Student: The target is viral cathepsin from Spodoptera exigua nuclear polyhedrosis virus: PVSFDWRSMNKITSVKDQGMCGACWRFASLGALESQYAIKYDRLIDLSEQQLVDCDFVDMGCDGGLIHTAYEQIMKMGGVEQEFDYSYKAERQPCALKPHKFATGVRNCYRYVILNEERLEDLLRYVGPIAIAVDAVDLTDYYGGIVSFCENNGLNHAVLLVGYGVENNVPYWIIKNSWGSDYGEDGYVRVRRGVNSCGMINELASSAQVV

The starting minibinder has 83 residues: GPEMTIIVQNGTTGAIKVLNPEEGLNLTVSEDDEEVSEEDIKEVFEIAQEIIDLAEENDKANYKEIEDLIQELVDLAKDIKGL

Predicted structure:
């Protein structure tokens, strides 16, 4: 299809705000898992980034991490709690895991080597929303429209790919950010598609199979 | 070409899937595969791991090497499938 948008199918949770904590990898990873939950069970739930910030000891809490390691750590922990049971504080705290409160988990995770954005379109449609890494430097002052120029001078942020389209013959990707709903287009950014905007296909994409 | 191939690594089992729709290729190789020789299994995993390691370096200079390795993996996958 010329366009595709998981938001139109009610499979994307609300936009979140990571605040001053560099937990974007957690927001991207759980955003994808929330969408897998919605695809499988037709319900939107908010999962706990704070659980990962506090309890994922192989990543760096508020100082970063990797997308796929979030899924591996959820498997190791046995599940993930909902936001209201383990709420976001935007700082690393002692791990306060409550396994009896797990809402869901990760059955399996996959890593993808993709060199062509057309294959990423296929992955998005076949699998669901996909967490990706980007260089967000050119995205910080974004207010709307399609970002025409977004270089990769070092991947430093993680976001959720939710759709794609064409506007005035310019193809774009639709990306859910975690900088609050006042950022960009209701918390989303559109970047030019087909030119590896922000380095979006440079790091391996990951997905999770929800329990 | 190799740029249209998707390499998938299963994070739980370590299995490697090679997908190339244009060539009709959809092969999954696991460590305990009974229909693939031990030598071919090892080679698939070695090539796939090198591709993954290079991709994780995030360096455009690696792009040609990654494409060459993907082509090598596609050729091996076709041989395994009898294509």
């Amino acid at each position: 299809p010329v366009s595709f948008d998981w938001r139109s199918m009610n499979k994307i949770t609300s936009v979140k705000d990571q605040g001053m904590c560099g937990a974007c990898w957690r927001f991207a990873s759980l955003g994808a898992l929330e969408s897998q939950y919605a695809i499988k069970y037709d319900r939107l739930i908010d999962l706990s980034e704070q659980q990962l910030v506090d309890c994922d000891f192989v990543d760096m809490g508020c100082d970063g991490g990797l997308i796929h390691t979030a899924y591996e750590q959820i498997m190791k922990m046995g599940g993930v709690e909902q936001e209201f049971d383990y709420s976001y504080k935007a700082e690393r705290q002692p791990c306060a895991l409550k396994p009896h409160k797990f809402a869901t988990g990760v059955r399996n995770c996959y890593r993808y080597v993709i060199l062509n954005e057309e294959r990423l379109e296929d992955l998005l449609r076949y699998v669901g929303p996909i967490a990706i890494a980007v260089d967000a430097v050119d995205l910080t002052d974004y207010y709307g429209g399609i970002v025409s120029f977004c270089e990769n001078n070092g991947l430093n942020h993680a976001v959720l790919l939710v759709g794609y389209g064409v506007e005035n013959n310019v193809p774009y990707w639709i990306i859910k950010n975690s900088w609050g709903s006042d950022y960009g287009e209701d918390g989303y950014v559109r970047v030019r598609r087909g030119v590896n905007s922000c380095g979006m296909i440079n790091e391996l994409a990951s997905s999770a199979q929800v329990v | 070409g190799p740029e249209m191939t998707i390499i998938v690594q299963n994070g739980t089992t370590g299995a490697i899937k090679v997908l190339n729709p244009e060539e009709g290729l959809n092969l999954t190789v696991s460590e305990d595969d009974e229909e693939v020789s031990e030598e071919d299994i090892k080679e698939v995993f070695e090539i796939a791991q090198e591709i993954i390691d290079l991709a994780e370096e995030n360096d455009k200079a690696n792009y040609k090497e990654i494409e060459d390795l993907i082509q090598e993996l596609v050729d091996l996958a076709k041989d395994i499938k009898g294509l």

Where do they meet?

Tutor: The binder's first strand pairs with the target's backbone from C109 to V113, while its helices rest against target V113, L115 and L204. All structures and binding outcomes here are computed predictions, not measurements.

Student: What is the verdict on the binder mutations V8T, Q9E and G11V together, V8->T + Q9->E + G11->V?

Tutor: Favourable; predicted binding goes up, making this the running best. E9 keeps its backbone hydrogen bond to target R111 and adds a salt bridge. In the adjoining loop, V11 supplies a side chain that glycine lacks, touching target E72, C109 and R111. T8, like valine, lies against target Y110 and Y112. Charge pairing and added packing plausibly help, but their effects cannot be separated.

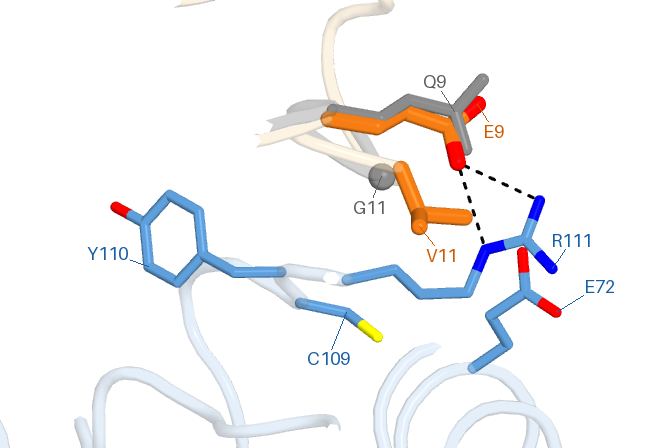
G11->V and Q9->E, with old side chains gray, new ones orange, and target E72, C109, Y110 and R111 blue. Each close-up shows one of several predicted models, with close polar atoms joined by dashes; the text goes by what most predictions agree on, which may be fewer bonds.

Student: Will T12->L let the binder engage the target more strongly?

Tutor: No, about as strongly in the prediction, so T12 stays. Leucine in this loop still touches target N108, but loses M75 and the hydrogen bond to the C109 backbone, apparently at little cost.

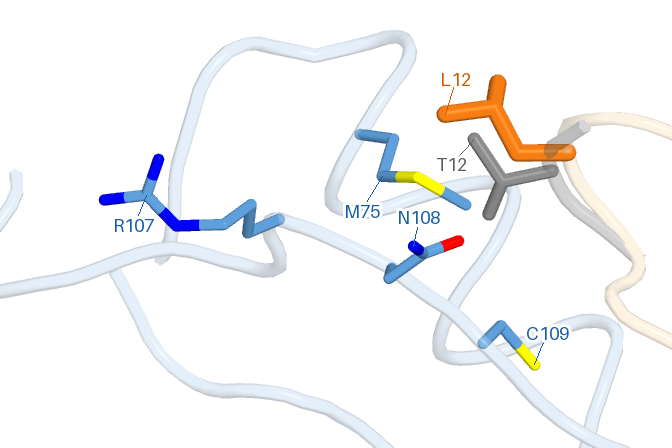
T12->L with target M75, R107, N108 and C109.

Student: Is T8->D + E67->L + I70->H better, worse, or the same as the running best?

Tutor: Far worse in predicted binding, and it is dropped. Beforehand, T8 meets target Y110 and Y112, and second-helix E67 and I70 meet target L115. The mutant cannot be placed reliably, so its contacts are unknown. A charge beside aromatic rings or a polar histidine against leucine could be costly, but that is conjecture.

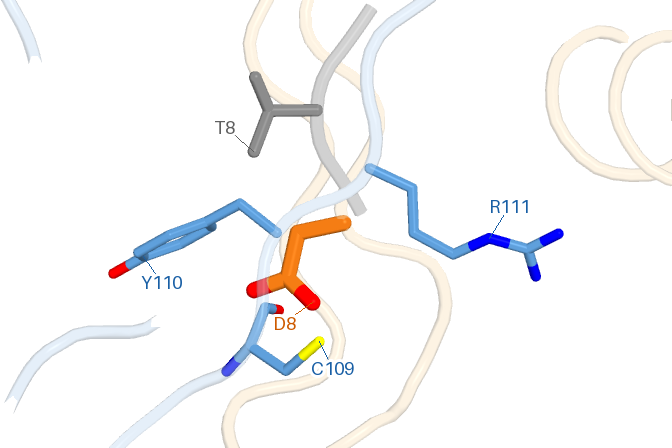
T8->D with target C109, Y110 and R111, the old binder overlaid on the new pose.

Student: How would you judge I7->V + L19->E + I70->V?

Tutor: Favourable; computed binding rises, and all three carry forward. V7 keeps its backbone bond to target V113 but loses the packing, while V70 still touches target L115. On the second strand, L19 has no stable target contact, whereas E19 just grazes target R119. Binder M4 and P21 also gain contacts with that arginine, so the benefit may arise there, though no mutation is tested alone.

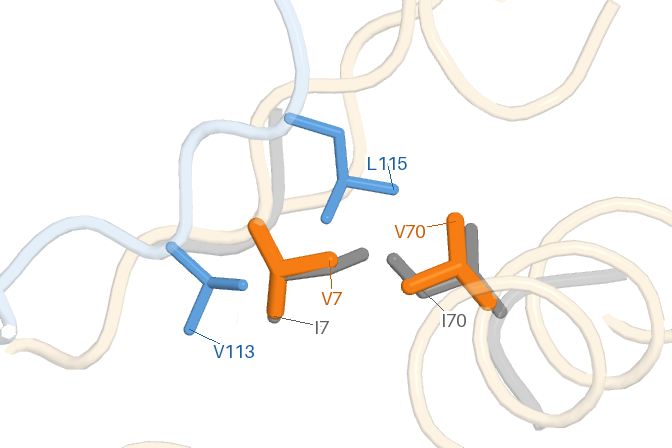
I7->V and I70->V with target V113 and L115.

Student: Does going back with V7->I strengthen the hold?

Tutor: No, the predicted hold is similar, and V7 stays. Isoleucine restores packing against target V113, and both residues make the backbone bond. This suggests the previous gain comes from position 19, 70 or both.

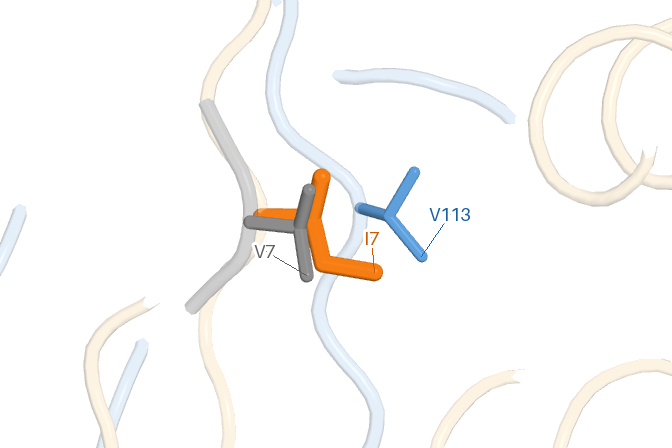
V7->I with target V113.

Student: How does E67->F compare with the running best?

Tutor: About the same, as modelled, so E67 remains. Glutamate rests against target L115, while phenylalanine only brushes it. A more hydrophobic side chain presumably offers little unless it fits against its neighbour.

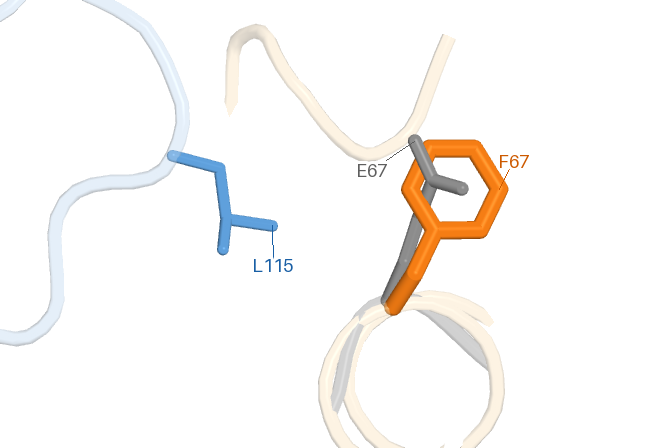
E67->F with target L115.

Student: What verdict would you give N58->G?

Tutor: Favourable; predicted binding goes up, and this becomes the running best. This loop position trades packing against target L155 for a backbone hydrogen bond to target N152. Binder K60 also bonds to that residue's backbone, and binder I52 regains target L204. Glycine's backbone freedom may let the loop settle more comfortably.

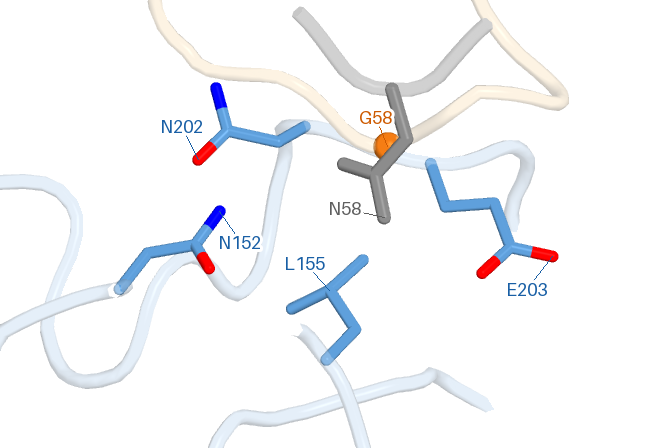
N58->G with target N152, L155, N202 and E203.

Student: Will M4->D + V7->I + T12->V engage more strongly?

Tutor: No, about as strongly by prediction, so none is kept. D4 replaces methionine's packing against target N116 and R119 with a hydrogen bond and a salt bridge, respectively. I7 preserves the strand pairing. V12 still touches target M75 and N108 but has no hydroxyl to bond to C109. Gains and losses may cancel, or each may be small.

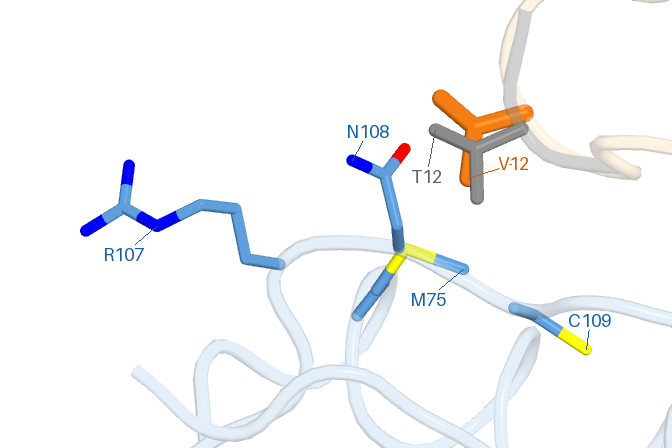
T12->V with target M75, R107, N108 and C109.

Student: Is E56->W + G58->Q + K60->S better, worse, or the same?

Tutor: Worse in the prediction, and it is set aside. First-helix W56 touches target L66, H68, E203 and L204 but gives up the salt bridge to R111. Q58 reaches target L155 and E203, yet positions 58 and 60 both lose their bonds to target N152. The new contacts seem not to repay those losses, though no single mutation can be blamed.

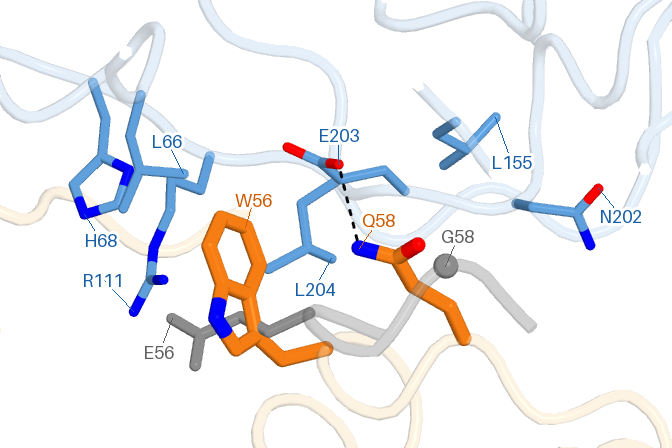
E56->W and G58->Q with target L66, H68, R111, L155, E203 and L204.

Student: What is your verdict on I6->E?

Tutor: Unfavourable; modelled binding goes down, so I6 stays. From the first strand, isoleucine nestles against target Y112, R119 and L123. Glutamate exchanges all that for a salt bridge to R119. This patch appears to value nonpolar packing above a complementary charge.

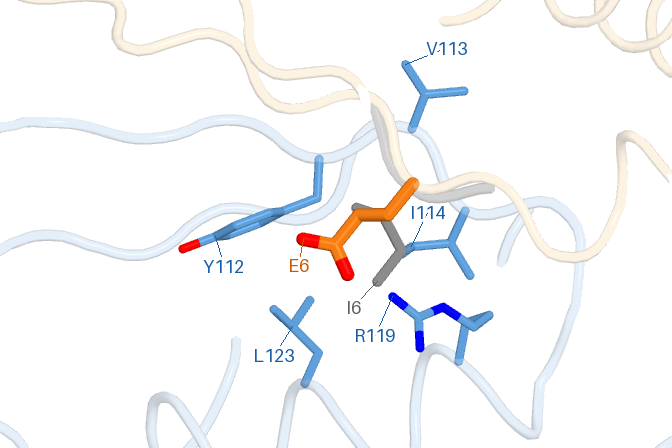
I6->E with target Y112, V113, I114, R119 and L123.

Student: Would T5->W give a stronger grip?

Tutor: No, a weaker one is predicted, and T5 stays. This loop threonine only skims target V113 and L115, and tryptophan merely skims V113. The harm may be indirect: binder M4 loses its contacts with target R119, and binder E22 comes near the like-charged target E118.

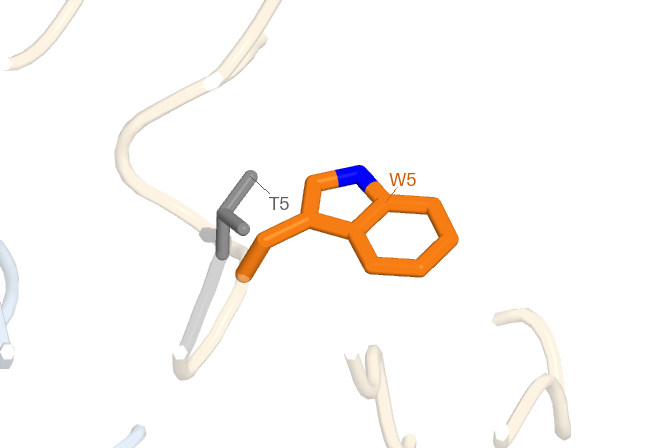
T5->W, with no target residue near enough to be drawn.

Student: Where does N10->I stand against the running best?

Tutor: Worse in computed binding, so N10 remains. Both side chains touch target Y110 from the first strand, but isoleucine cannot make asparagine's hydrogen bond to target N108. That may contribute, although the T12->L mutant loses the same bond without clear harm. Binder E3 and M4 also lose contacts here.

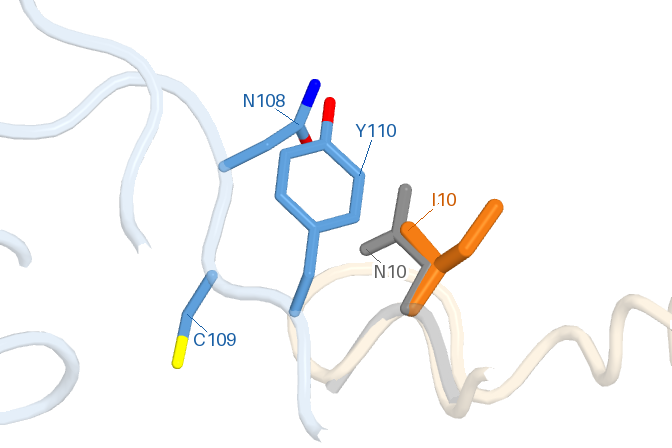
N10->I with target N108, C109 and Y110.

Student: How do you rate E3->I + M4->N + A55->F?

Tutor: Unfavourable; predicted binding falls, and none carries forward. I3 reaches target L115, while N4 hydrogen-bonds to target N116 and R119 in place of methionine's packing. First-helix A55 touches only target L204, whereas phenylalanine adds V113, N202 and E203. Meanwhile binder I6, T12 and P21 each lose a contact. The larger ring might shift the binder, but the cause is not isolated.

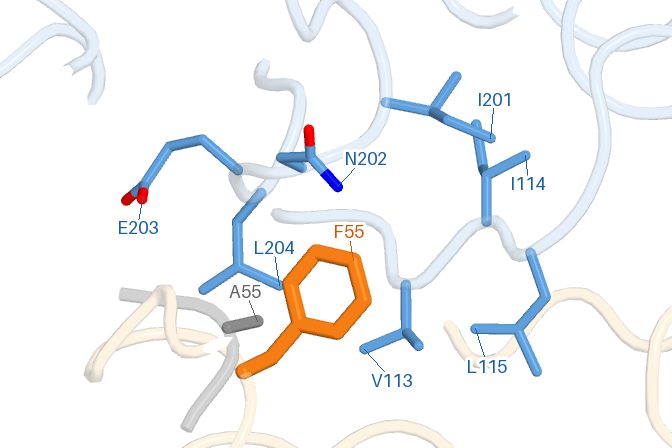
A55->F with target V113 to L115 and I201 to L204.

Student: Will E9->Y make the binder hold more strongly?

Tutor: No, it is expected to hold about as strongly, so E9 stays. Tyrosine keeps the backbone bond to target R111 and loses the salt bridge. That bridge looks dispensable, perhaps because binder E56 also pairs with this arginine.

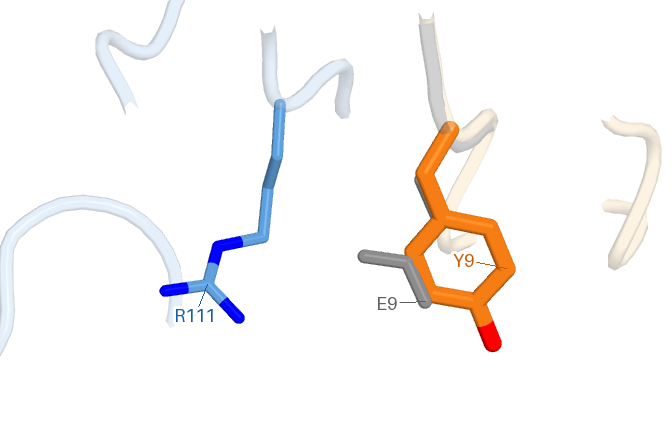
E9->Y with target R111.

Student: Is N10->Q + I52->E + G58->N better, worse, or the same?

Tutor: Far worse by prediction, so the running best stands. No trustworthy arrangement emerges to show new contacts. The mutations lengthen the side chain bonding to target N108, put a charge where isoleucine meets target L204, and undo the favourable glycine. Any of them could contribute.

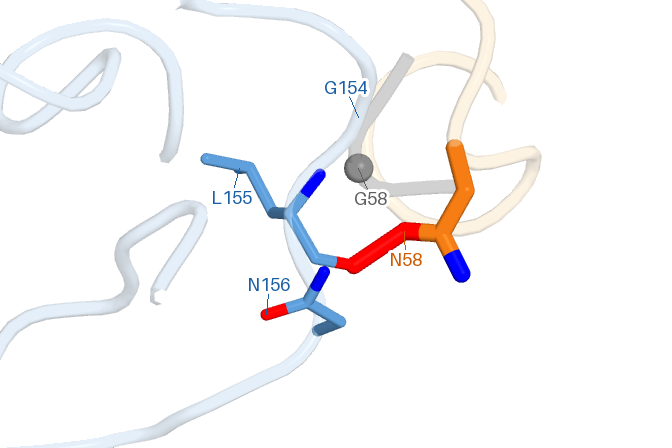
G58->N with target G154, L155 and N156, the old binder overlaid on the new pose.

Student: Which design is best overall?

Tutor: The one carrying I7->V + V8->T + Q9->E + G11->V + L19->E + N58->G + I70->V. It has a confidently modelled interface and far better predicted binding than the start: GPEMTIVTENVTTGAIKVENPEEGLNLTVSEDDEEVSEEDIKEVFEIAQEIIDLAEEGDKANYKEIEDLVQELVDLAKDIKGL

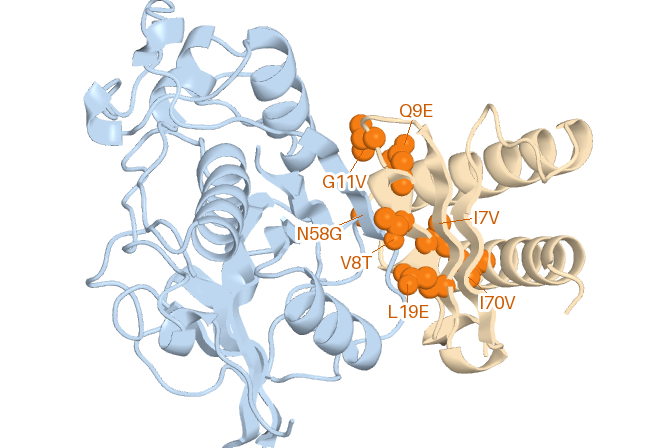
The final complex, with the target pale blue, the binder pale orange and side chains that differ from the start as orange spheres.

Student: So what does this target want from a binder?

Tutor: The predictions favour backbone pairing from binder positions 7, 9 and 11 to target V113, R111 and C109. Around it, they favour hydrophobic isoleucine at 6, hydrogen-bonding asparagine at 10 and glycine at 58, near target N152. Valine at 11 and glutamate at 19 belong to favourable combinations. The best design also keeps aliphatic side chains at 52 and 55 against target L204 and at 70 against target L115, plus an acid at 56 for target R111. Binder positions 7, 9, 12 and 67 tolerate the alternatives tried.

The predictions argue against glutamate at 6, tryptophan at 5 and isoleucine at 10. Acids at 8 or 52 and large rings at 55 or 56 are also suspect, though that evidence comes only from combined mutations.